# Side-chain substitutions in a nanobody designed against ribosomal protein bL17

The target was bL17, a protein of the large ribosomal subunit of Rubrobacter xylanophilus.

Target sequence: MRHAKRGRKLGRDAAHRNLMLGTMAGQLITHGRIKTTEAKAKELRGVVDRLINIAKRDDLHARRQAVKVLKDKRVVRHLFEEVAPDLDDRTSGYTRILKLGPRQGDGAEQVYLELVNHRVE

Starting nanobody (VHH): QLQLVESGGGLVQAGGSMRLSCAASGFSDNYKPGWHRQAPGKQRELVAKILSLGTYYDDSVKGRFTISRDNTKNTVYLQMNSLKVEDTAVYYCAANYDPGGSLRLYWGQGTQVTVSS

Here is the predicted structure of the unmutated complex.
């Protein structure tokens, strides 16, 4: 495969995947926990870690960066004003994976991905 | 050299007041300061933080503690009123700061606050 350009522009498959990851990140930030496959959880962890670190900068540029990923300004506000402050004592390790076992059908490993400060109500 | 130095801790009776100070040196204007505490046998927790759109307070201290900042002295304050025995802890000044493309968390050495009944 030939790379004729400096830097990577999003292709059709990459743009679709980034939208999916942004949506899933928003659900995790809003609810503190989501159920997904282990493969998706590992990829989503990187997106969420970056978003939390962006929120800790807490300036206008950081808010614009977060909106580009999350799309929903209410989710961004929650991230900056509630989630990131609750995780202020760390610089990494914002999530944990809880294995649930293989799902019926294809046997994919199901997990909870949750923020480490998630409280069960 | 980046440094956070706390002062103002000590012994105080319940219901009393105390003001902690944190001298920040080597930081530019874009650091995000806050106060954490660690009570005996407990994990360290965020108490208060200065945000771009306001302040954050832990529920246990809302209405009693006030964080503030004096940019001319590069100093961060925690005013603690109506102190309770459960406020007894080591208090740490902390700051999120990005000196060159990597956001890091900086800590002071801590100052002891003891609230007696």
């Amino acid at each position: 495969m030939r790379h004729a350009k400096r830097g990577r522009k999003l292709g059709r498959d990459a743009a679709h995947r980034n939208l999916m990851l942004g949506t899933m990140a928003g659900q995790l930030i809003t609810h503190g926990r989501i159920k997904t496959t282990e493969a998706k959880a590992k990829e989503l962890r990187g997106v969420v870690d970056r978003l939390i670190n962006i929120a800790k900068r807490d300036d206008l540029h950081a808010r614009r960066q977060a909106v580009k990923v999350l799309k929903d300004k209410r989710v961004v506000r929650h991230l900056f004003e509630e989630v990131a402050p609750d995780l202020d004592d760390r610089t990494s390790g914002y999530t944990r994976i809880l294995k649930l076992g293989p799902r019926q059908g294809d046997g994919a490993e199901q997990v909870y991905l949750e923020l480490v400060n998630h409280r069960v109500e | 050299q980046l440094q956070l130095v706390e002062s103002g801790g000590g012994l105080v009776q319940a219901g009393g007041s105390m003001r902690l100070s944190c001298a920040a040196s080597g930081f530019s204007d874009n650091y995000k300061p806050g106060w954490h505490r660690q009570a005996p046998g407990k994990q360290r927790e965020l108490v208060a933080k200065i945000l771009s759109l306001g302040t954050y307070y832990d529920d246990s201290v809302k209405g009693r503690f006030t964080i503030s900042r004096d940019n001319t002295k590069n100093t961060v304050y925690l005013q603690m009123n109506s102190l309770k025995v459960e406020d007894t802890a080591v208090y740490y000044c902390a700051a999120n700061y990005d000196p060159g493309g990597s956001l890091r968390l900086y800590w002071g050495q801590g100052t002891q606050v003891t609230v007696s009944s």

Residues are numbered sequentially along each chain, not by an antibody scheme. All structures and binding effects described here were computed, and would need confirming by experiment.

In the starting design, the nanobody's CDR2 spanned two parts of the target. Ser52 hydrogen-bonded to target Asp58 and Leu53 rested against Arg63, while Leu51 and Tyr56 met Pro85, Tyr56 hydrogen-bonded to Asp86, and Lys49 formed a salt bridge with Asp88. Lys32 of CDR1 also lay against target Asp58. From the framework, His36 contacted target Asp88 and Asp89, and Leu46 touched Pro85. In CDR3, Asp98 paired with target Arg57, Leu103 touched Lys56, and Leu105 touched Asp89.

Each mutant was made from, and compared with, the best design so far, called the template. The starting design was the first template.

1. The Y56E substitution replaced the CDR2 tyrosine that lay against target Pro85 and hydrogen-bonded to Asp86. Predicted binding was greatly reduced. The mutant could not be placed on the target with confidence. Glutamate probably suffered from bringing a negative charge to a helix already carrying Glu81, Glu82 and Asp86.

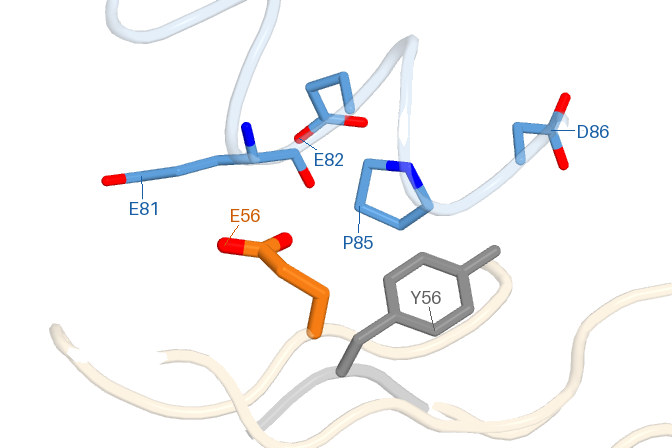
Y56E is shown with the old side chain in gray, the new one in orange, and target Glu81, Glu82, Pro85 and Asp86 in blue. In every panel, a dashed line is a polar contact in that particular model; the description keeps to bonds found in a majority of the models.

2. In S52G, glycine replaced a CDR2 serine that hydrogen-bonded to target Asp58 through both its backbone and its side chain. This mutant underperformed the template in silico, and no reliable binding geometry emerged. Loss of the hydroxyl group is a plausible cause, perhaps compounded by the flexibility that glycine gives a loop.

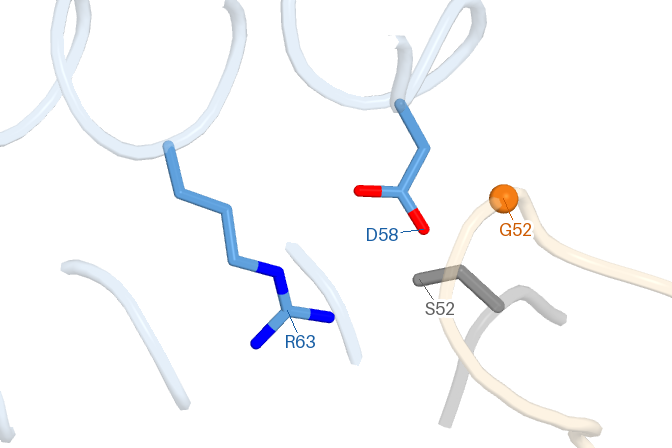
The S52G site is drawn with target Asp58 and Arg63.

3. S52N exchanged the same serine, the partner of target Asp58, for asparagine. By the model, the mutant was far less likely to bind. Its position on the target was uncertain. An amide can form hydrogen bonds too, but it may have been too large to reproduce the close approach of serine to the aspartate.

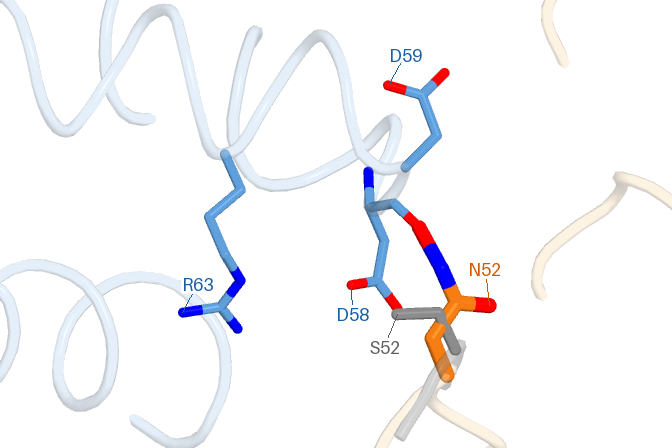
S52N appears alongside target Asp58, Asp59 and Arg63.

4. Leu103 in CDR3, which touched target Lys56, was shortened by L103V. Predicted binding was essentially unchanged, and the template was retained. Valine lay against target Arg57 instead, and nanobody His36 lost its contact with Asp89. A smaller branched hydrocarbon was apparently an adequate substitute here.

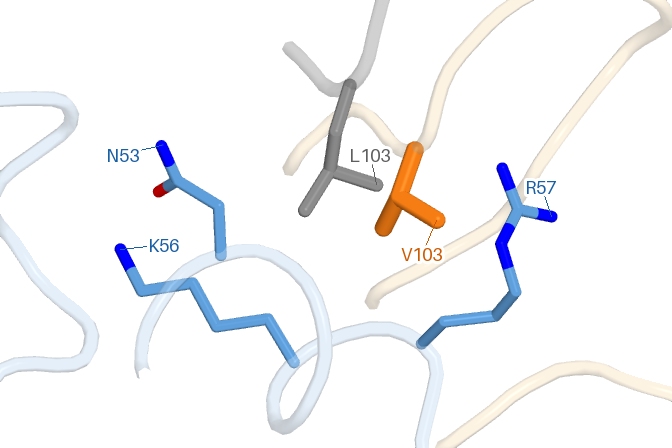
L103V is shown with target Asn53, Lys56 and Arg57.

5. L51V made the same shortening in CDR2, where Leu51 rested on target Pro85. The mutant underperformed by a wide margin in silico. No dependable complex was predicted. Valine may have been unable to reach the proline ring, or its branching next to the backbone may have disturbed the loop.

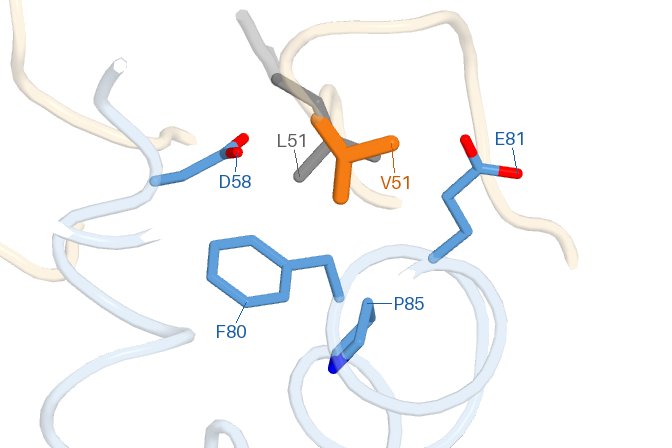
The view of L51V includes target Asp58, Phe80, Glu81 and Pro85.

6. The CDR2 residue Leu53, in contact with target Arg63, became arginine in L53R. Predicted binding fell steeply, and the model found no convincing arrangement of the two proteins. Leucine can lie along the hydrocarbon part of an arginine without electrostatic cost, whereas a second arginine probably introduced repulsion.

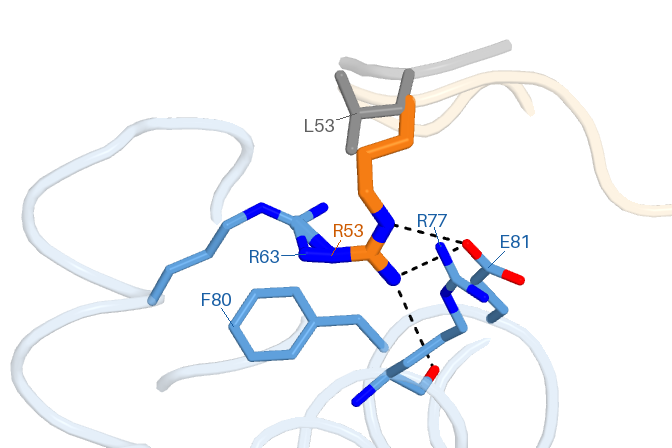
L53R is drawn among target Arg63, Arg77, Phe80 and Glu81.

7. L103W put tryptophan in place of the CDR3 leucine that touched target Lys56. The result was much less likely to bind, by the model. Its contacts could not be assigned reliably, but the broad, rigid indole ring may have fitted poorly in a space that accepted leucine or valine.

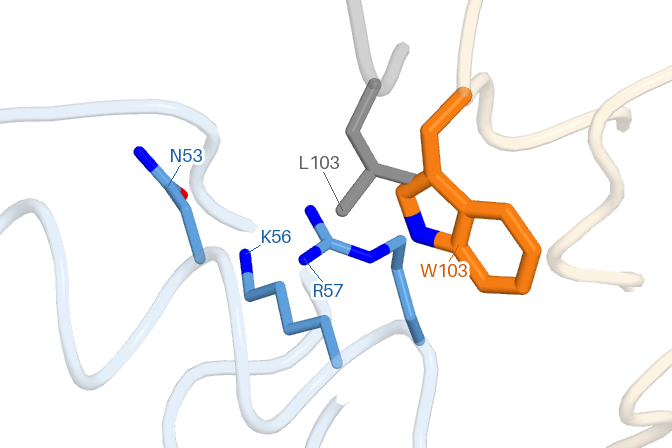
Target Asn53, Lys56 and Arg57 accompany the L103W substitution.

8. K49A trimmed the CDR2 lysine that formed a salt bridge with target Asp88. A large reduction in predicted binding followed, with no trustworthy placement of the nanobody. Alanine has neither the reach nor the charge of lysine, which suggests that the ion pair helped to anchor the interface.

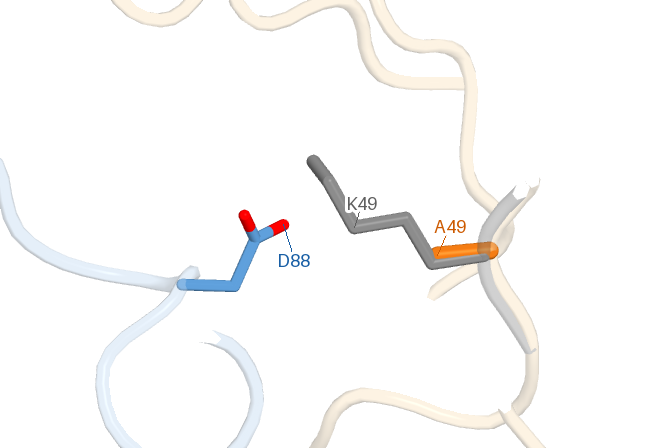
K49A is laid onto the template's pose, with target Asp88 drawn.

9. N96H altered a CDR3 asparagine that only grazed target Lys56 and Asp88. Predicted binding was improved, and this mutant became the template. His96 lay against Lys56 and hydrogen-bonded to both the backbone and the side chain of Asp88. Elsewhere, nanobody Leu103 gained contact with target Asn53, Leu105 with Arg90, and Trp107 with Asp89. The larger imidazole ring seems to have bridged a gap, and may have settled the neighbouring loop against the target.

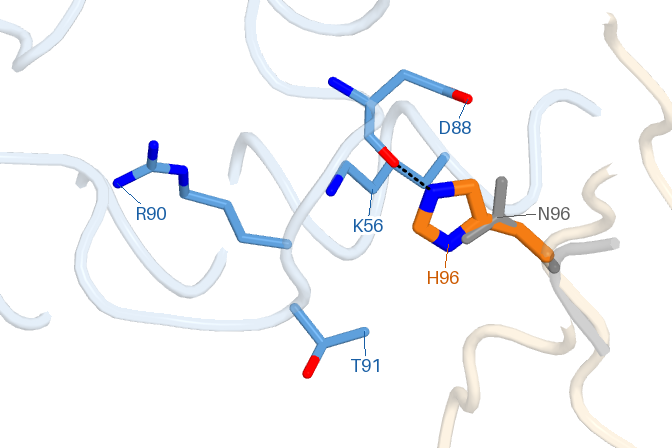
N96H is shown with target Lys56, Asp88, Arg90 and Thr91.

10. In the new template, Leu103 touched target Asn53, Lys56 and Arg57, and L103I replaced it with its isomer. The mutant was about as likely to bind, by the model, so leucine stayed. Isoleucine met the same target residues, suggesting that the exact position of the branch mattered little here.

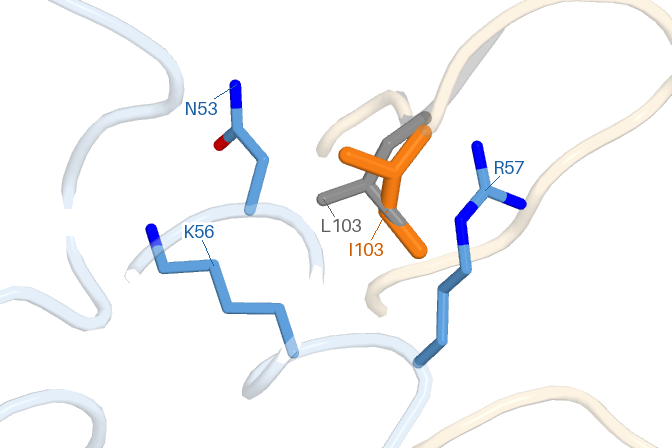
L103I appears beside target Asn53, Lys56 and Arg57.

11. K32R changed the CDR1 lysine that lay against target Asp58 and hydrogen-bonded to its backbone. The mutant roughly matched the template in silico and was not carried forward. Arginine kept those contacts and added a salt bridge to Asp58, while nanobody Ser52 gained a hydrogen bond to target Arg63. However, Ser52 lost its bond to the Asp58 backbone, and His96 lost its bonds to target Asp88. The gains and losses may have cancelled.

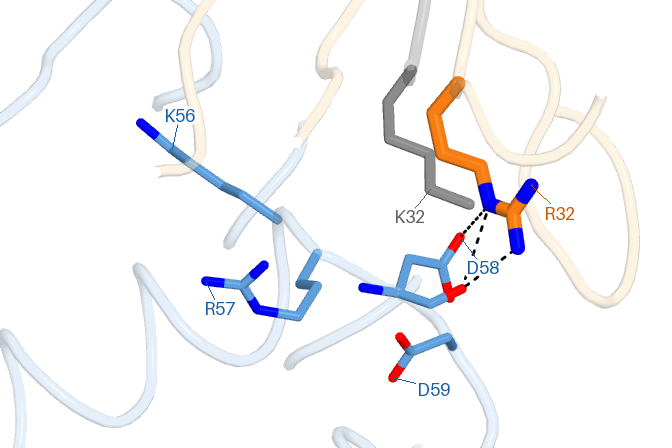
K32R is drawn with target Lys56, Arg57, Asp58 and Asp59.

12. H96Q substituted glutamine for the CDR3 histidine that touched target Lys56 and hydrogen-bonded to Asp88. Predicted binding was sharply reduced. Glutamine still reached Lys56 and the Asp88 backbone, but made no bond to the carboxylate. Nanobody Lys32 also lost its hydrogen bond to target Asp58, and Leu105 its contact with Arg90. A flexible amide apparently could not reproduce the geometry of the ring.

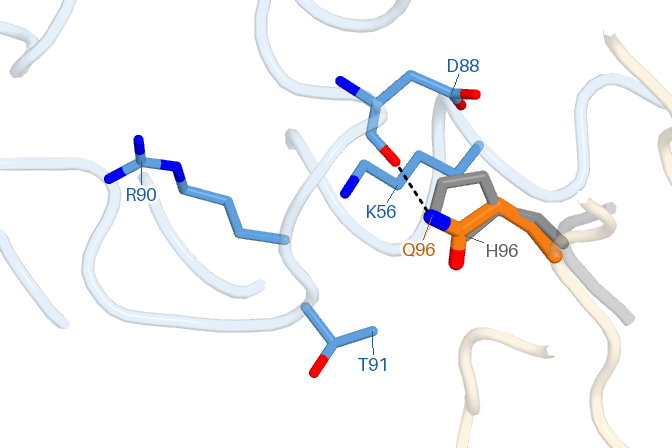
The H96Q close-up includes target Lys56, Asp88, Arg90 and Thr91.

13. With H96L, leucine took the place of the same histidine beside target Lys56 and Asp88. This mutant strongly underperformed in silico. Leucine kept only the Lys56 contact. The hydrogen bond from nanobody Lys32 to target Asp58 disappeared, as did the contacts of Leu103 with Asn53 and Leu105 with Arg90. Bulk without hydrogen bonding seemed insufficient at this position.

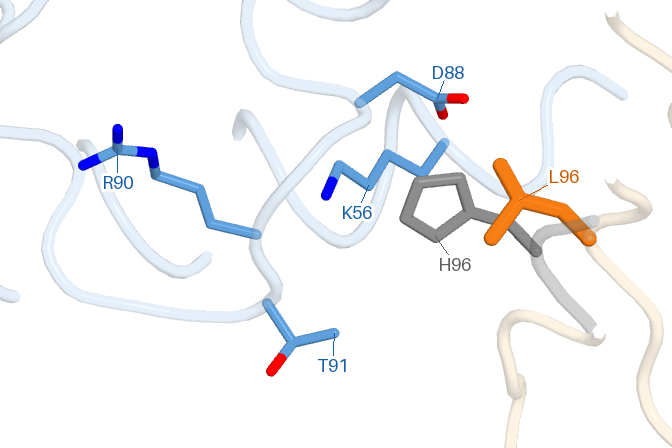
H96L is pictured with target Lys56, Asp88, Arg90 and Thr91.

14. K49R exchanged the CDR2 lysine paired with target Asp88 for arginine. By the model, the mutant was less likely to bind. The salt bridge survived and nanobody His96 gained packing against Asp88, but Leu105 parted from target Arg90. These contacts do not clearly explain the decline, although the larger guanidinium group may have shifted its neighbours.

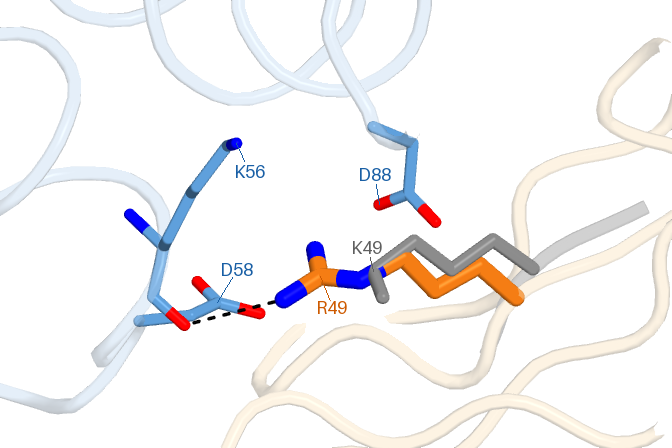
K49R appears with target Lys56, Asp58 and Asp88.

15. L103M placed an unbranched side chain where the CDR3 leucine met target Asn53, Lys56 and Arg57. Predicted binding dropped greatly. Methionine touched only Arg57, and nanobody Leu105 lost contact with target Arg90. Since valine had been tolerated with similarly sparse contacts in the earlier template, the cause may lie in methionine's length and flexibility.

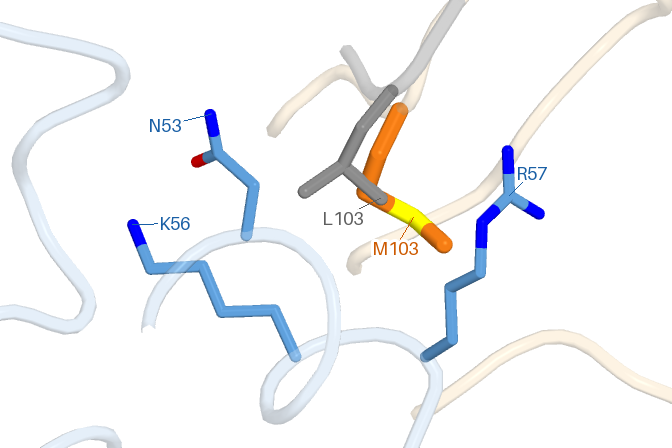
The L103M site is shown with target Asn53, Lys56 and Arg57.

16. H96D introduced aspartate at the CDR3 position that contacted target Lys56 and hydrogen-bonded to Asp88. The model rated this mutant far less likely to bind and gave it no well-defined position on the target. A short, negatively charged side chain would probably repel Asp88 and could not donate the hydrogen bonds that histidine offered.

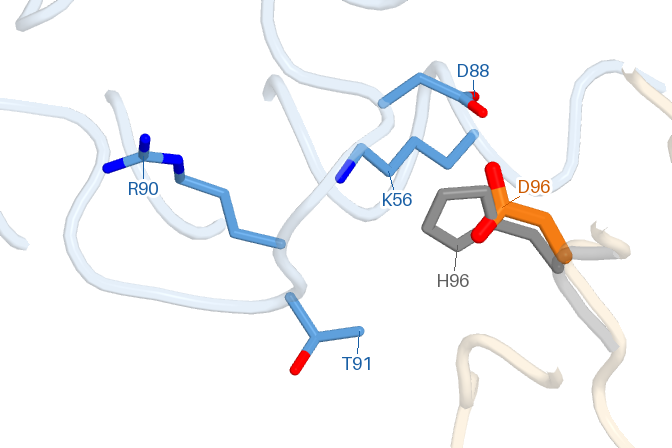
H96D is superimposed on the template's pose, with target Lys56, Asp88, Arg90 and Thr91.

17. L51I moved the branch point of the CDR2 leucine that rested on target Pro85. The mutant underperformed in silico. Isoleucine no longer lay against the proline and made only glancing contact with target Asp58 and Glu81. As with valine, branching close to the backbone appeared to be a poor match for this site.

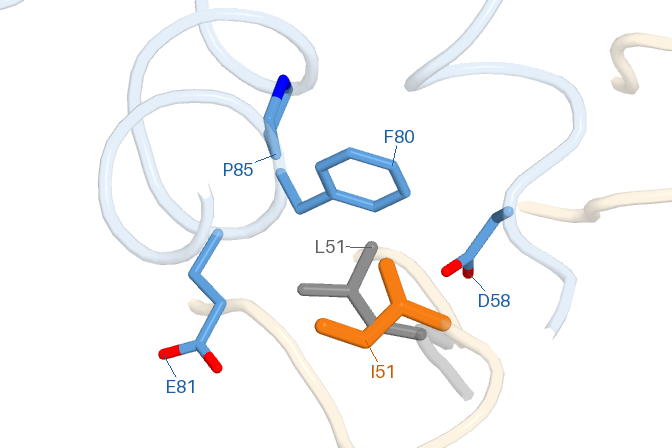
L51I is drawn with target Asp58, Phe80, Glu81 and Pro85.

18. The Y56R substitution replaced the CDR2 tyrosine that touched target Pro85 and hydrogen-bonded to Asp86. The mutant outperformed the template in silico and replaced it. Arg56 kept the Pro85 contact, lay against Glu82, and formed salt bridges with Glu82 and Asp86, although nanobody Leu103 lost contact with target Asn53. Arginine probably suited this helix because its hydrocarbon stem could cover the proline while its charged tip complemented the acids.

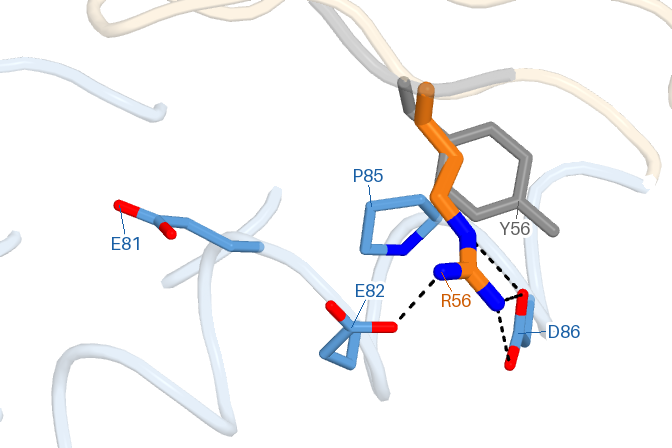
Y56R is shown with target Glu81, Glu82, Pro85 and Asp86.

19. L103E put glutamate in place of the CDR3 leucine, which now touched target Lys56 and Arg57. Predicted binding was much reduced. Despite the positive charges nearby, glutamate formed no salt bridge and merely brushed Lys56. Nanobody Lys32 shifted its packing from target Asp58 to Lys56 and Arg57. Position 103 seemed to depend on nonpolar contact with these basic residues more than on their charge.

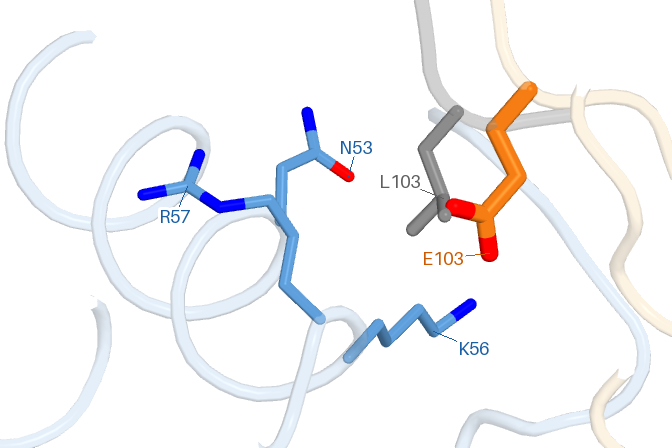
L103E appears with target Asn53, Lys56 and Arg57.

The best design overall carried N96H and Y56R. By the model, it was far more likely to bind than the starting design, and its interface was predicted with moderate confidence.

Final nanobody: QLQLVESGGGLVQAGGSMRLSCAASGFSDNYKPGWHRQAPGKQRELVAKILSLGTRYDDSVKGRFTISRDNTKNTVYLQMNSLKVEDTAVYYCAAHYDPGGSLRLYWGQGTQVTVSS

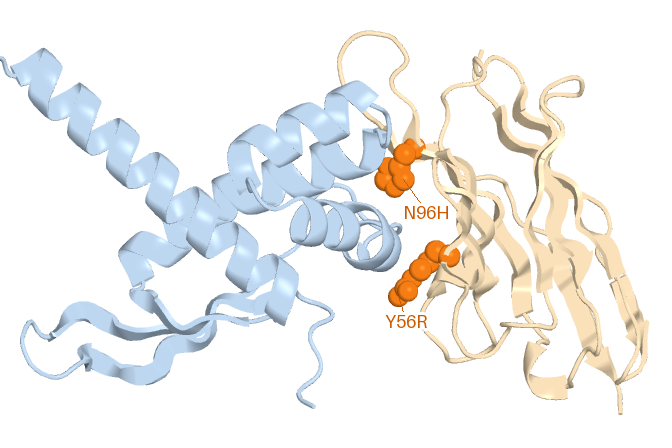
The whole final complex is shown with the target in pale blue, the nanobody in pale orange, and the N96H and Y56R side chains as orange spheres.

The predictions favored a binder that meets the target's acidic stretch from Glu82 to Asp88 with positive charges and well-placed hydrogen-bond donors. That meant arginine at nanobody position 56 for target Glu82 and Asp86, and lysine at 49 and histidine at 96 for target Asp88. Shape appeared to matter as well as chemistry, since arginine at 49 and glutamine at 96 both fell short.

Around these polar contacts, the model preferred a small hydroxyl-bearing residue, Ser52, against target Asp58, and leucine at 51 against Pro85 and at 53 against Arg63. Position 103 accepted a compact, branched hydrocarbon (leucine, isoleucine or valine), and position 32 either lysine or arginine. Nanobody His36, Leu46, Asp98, Leu105 and Trp107 also contacted the target, but their preferences were not tested.

The predictions disfavored acidic side chains at 56, 96 and 103, arginine at 53, alanine at 49, glycine or asparagine at 52, valine or isoleucine at 51, leucine at 96, and methionine or tryptophan at 103. Both predicted gains came from side chains that reached further polar partners on the target while staying in touch with their existing neighbours.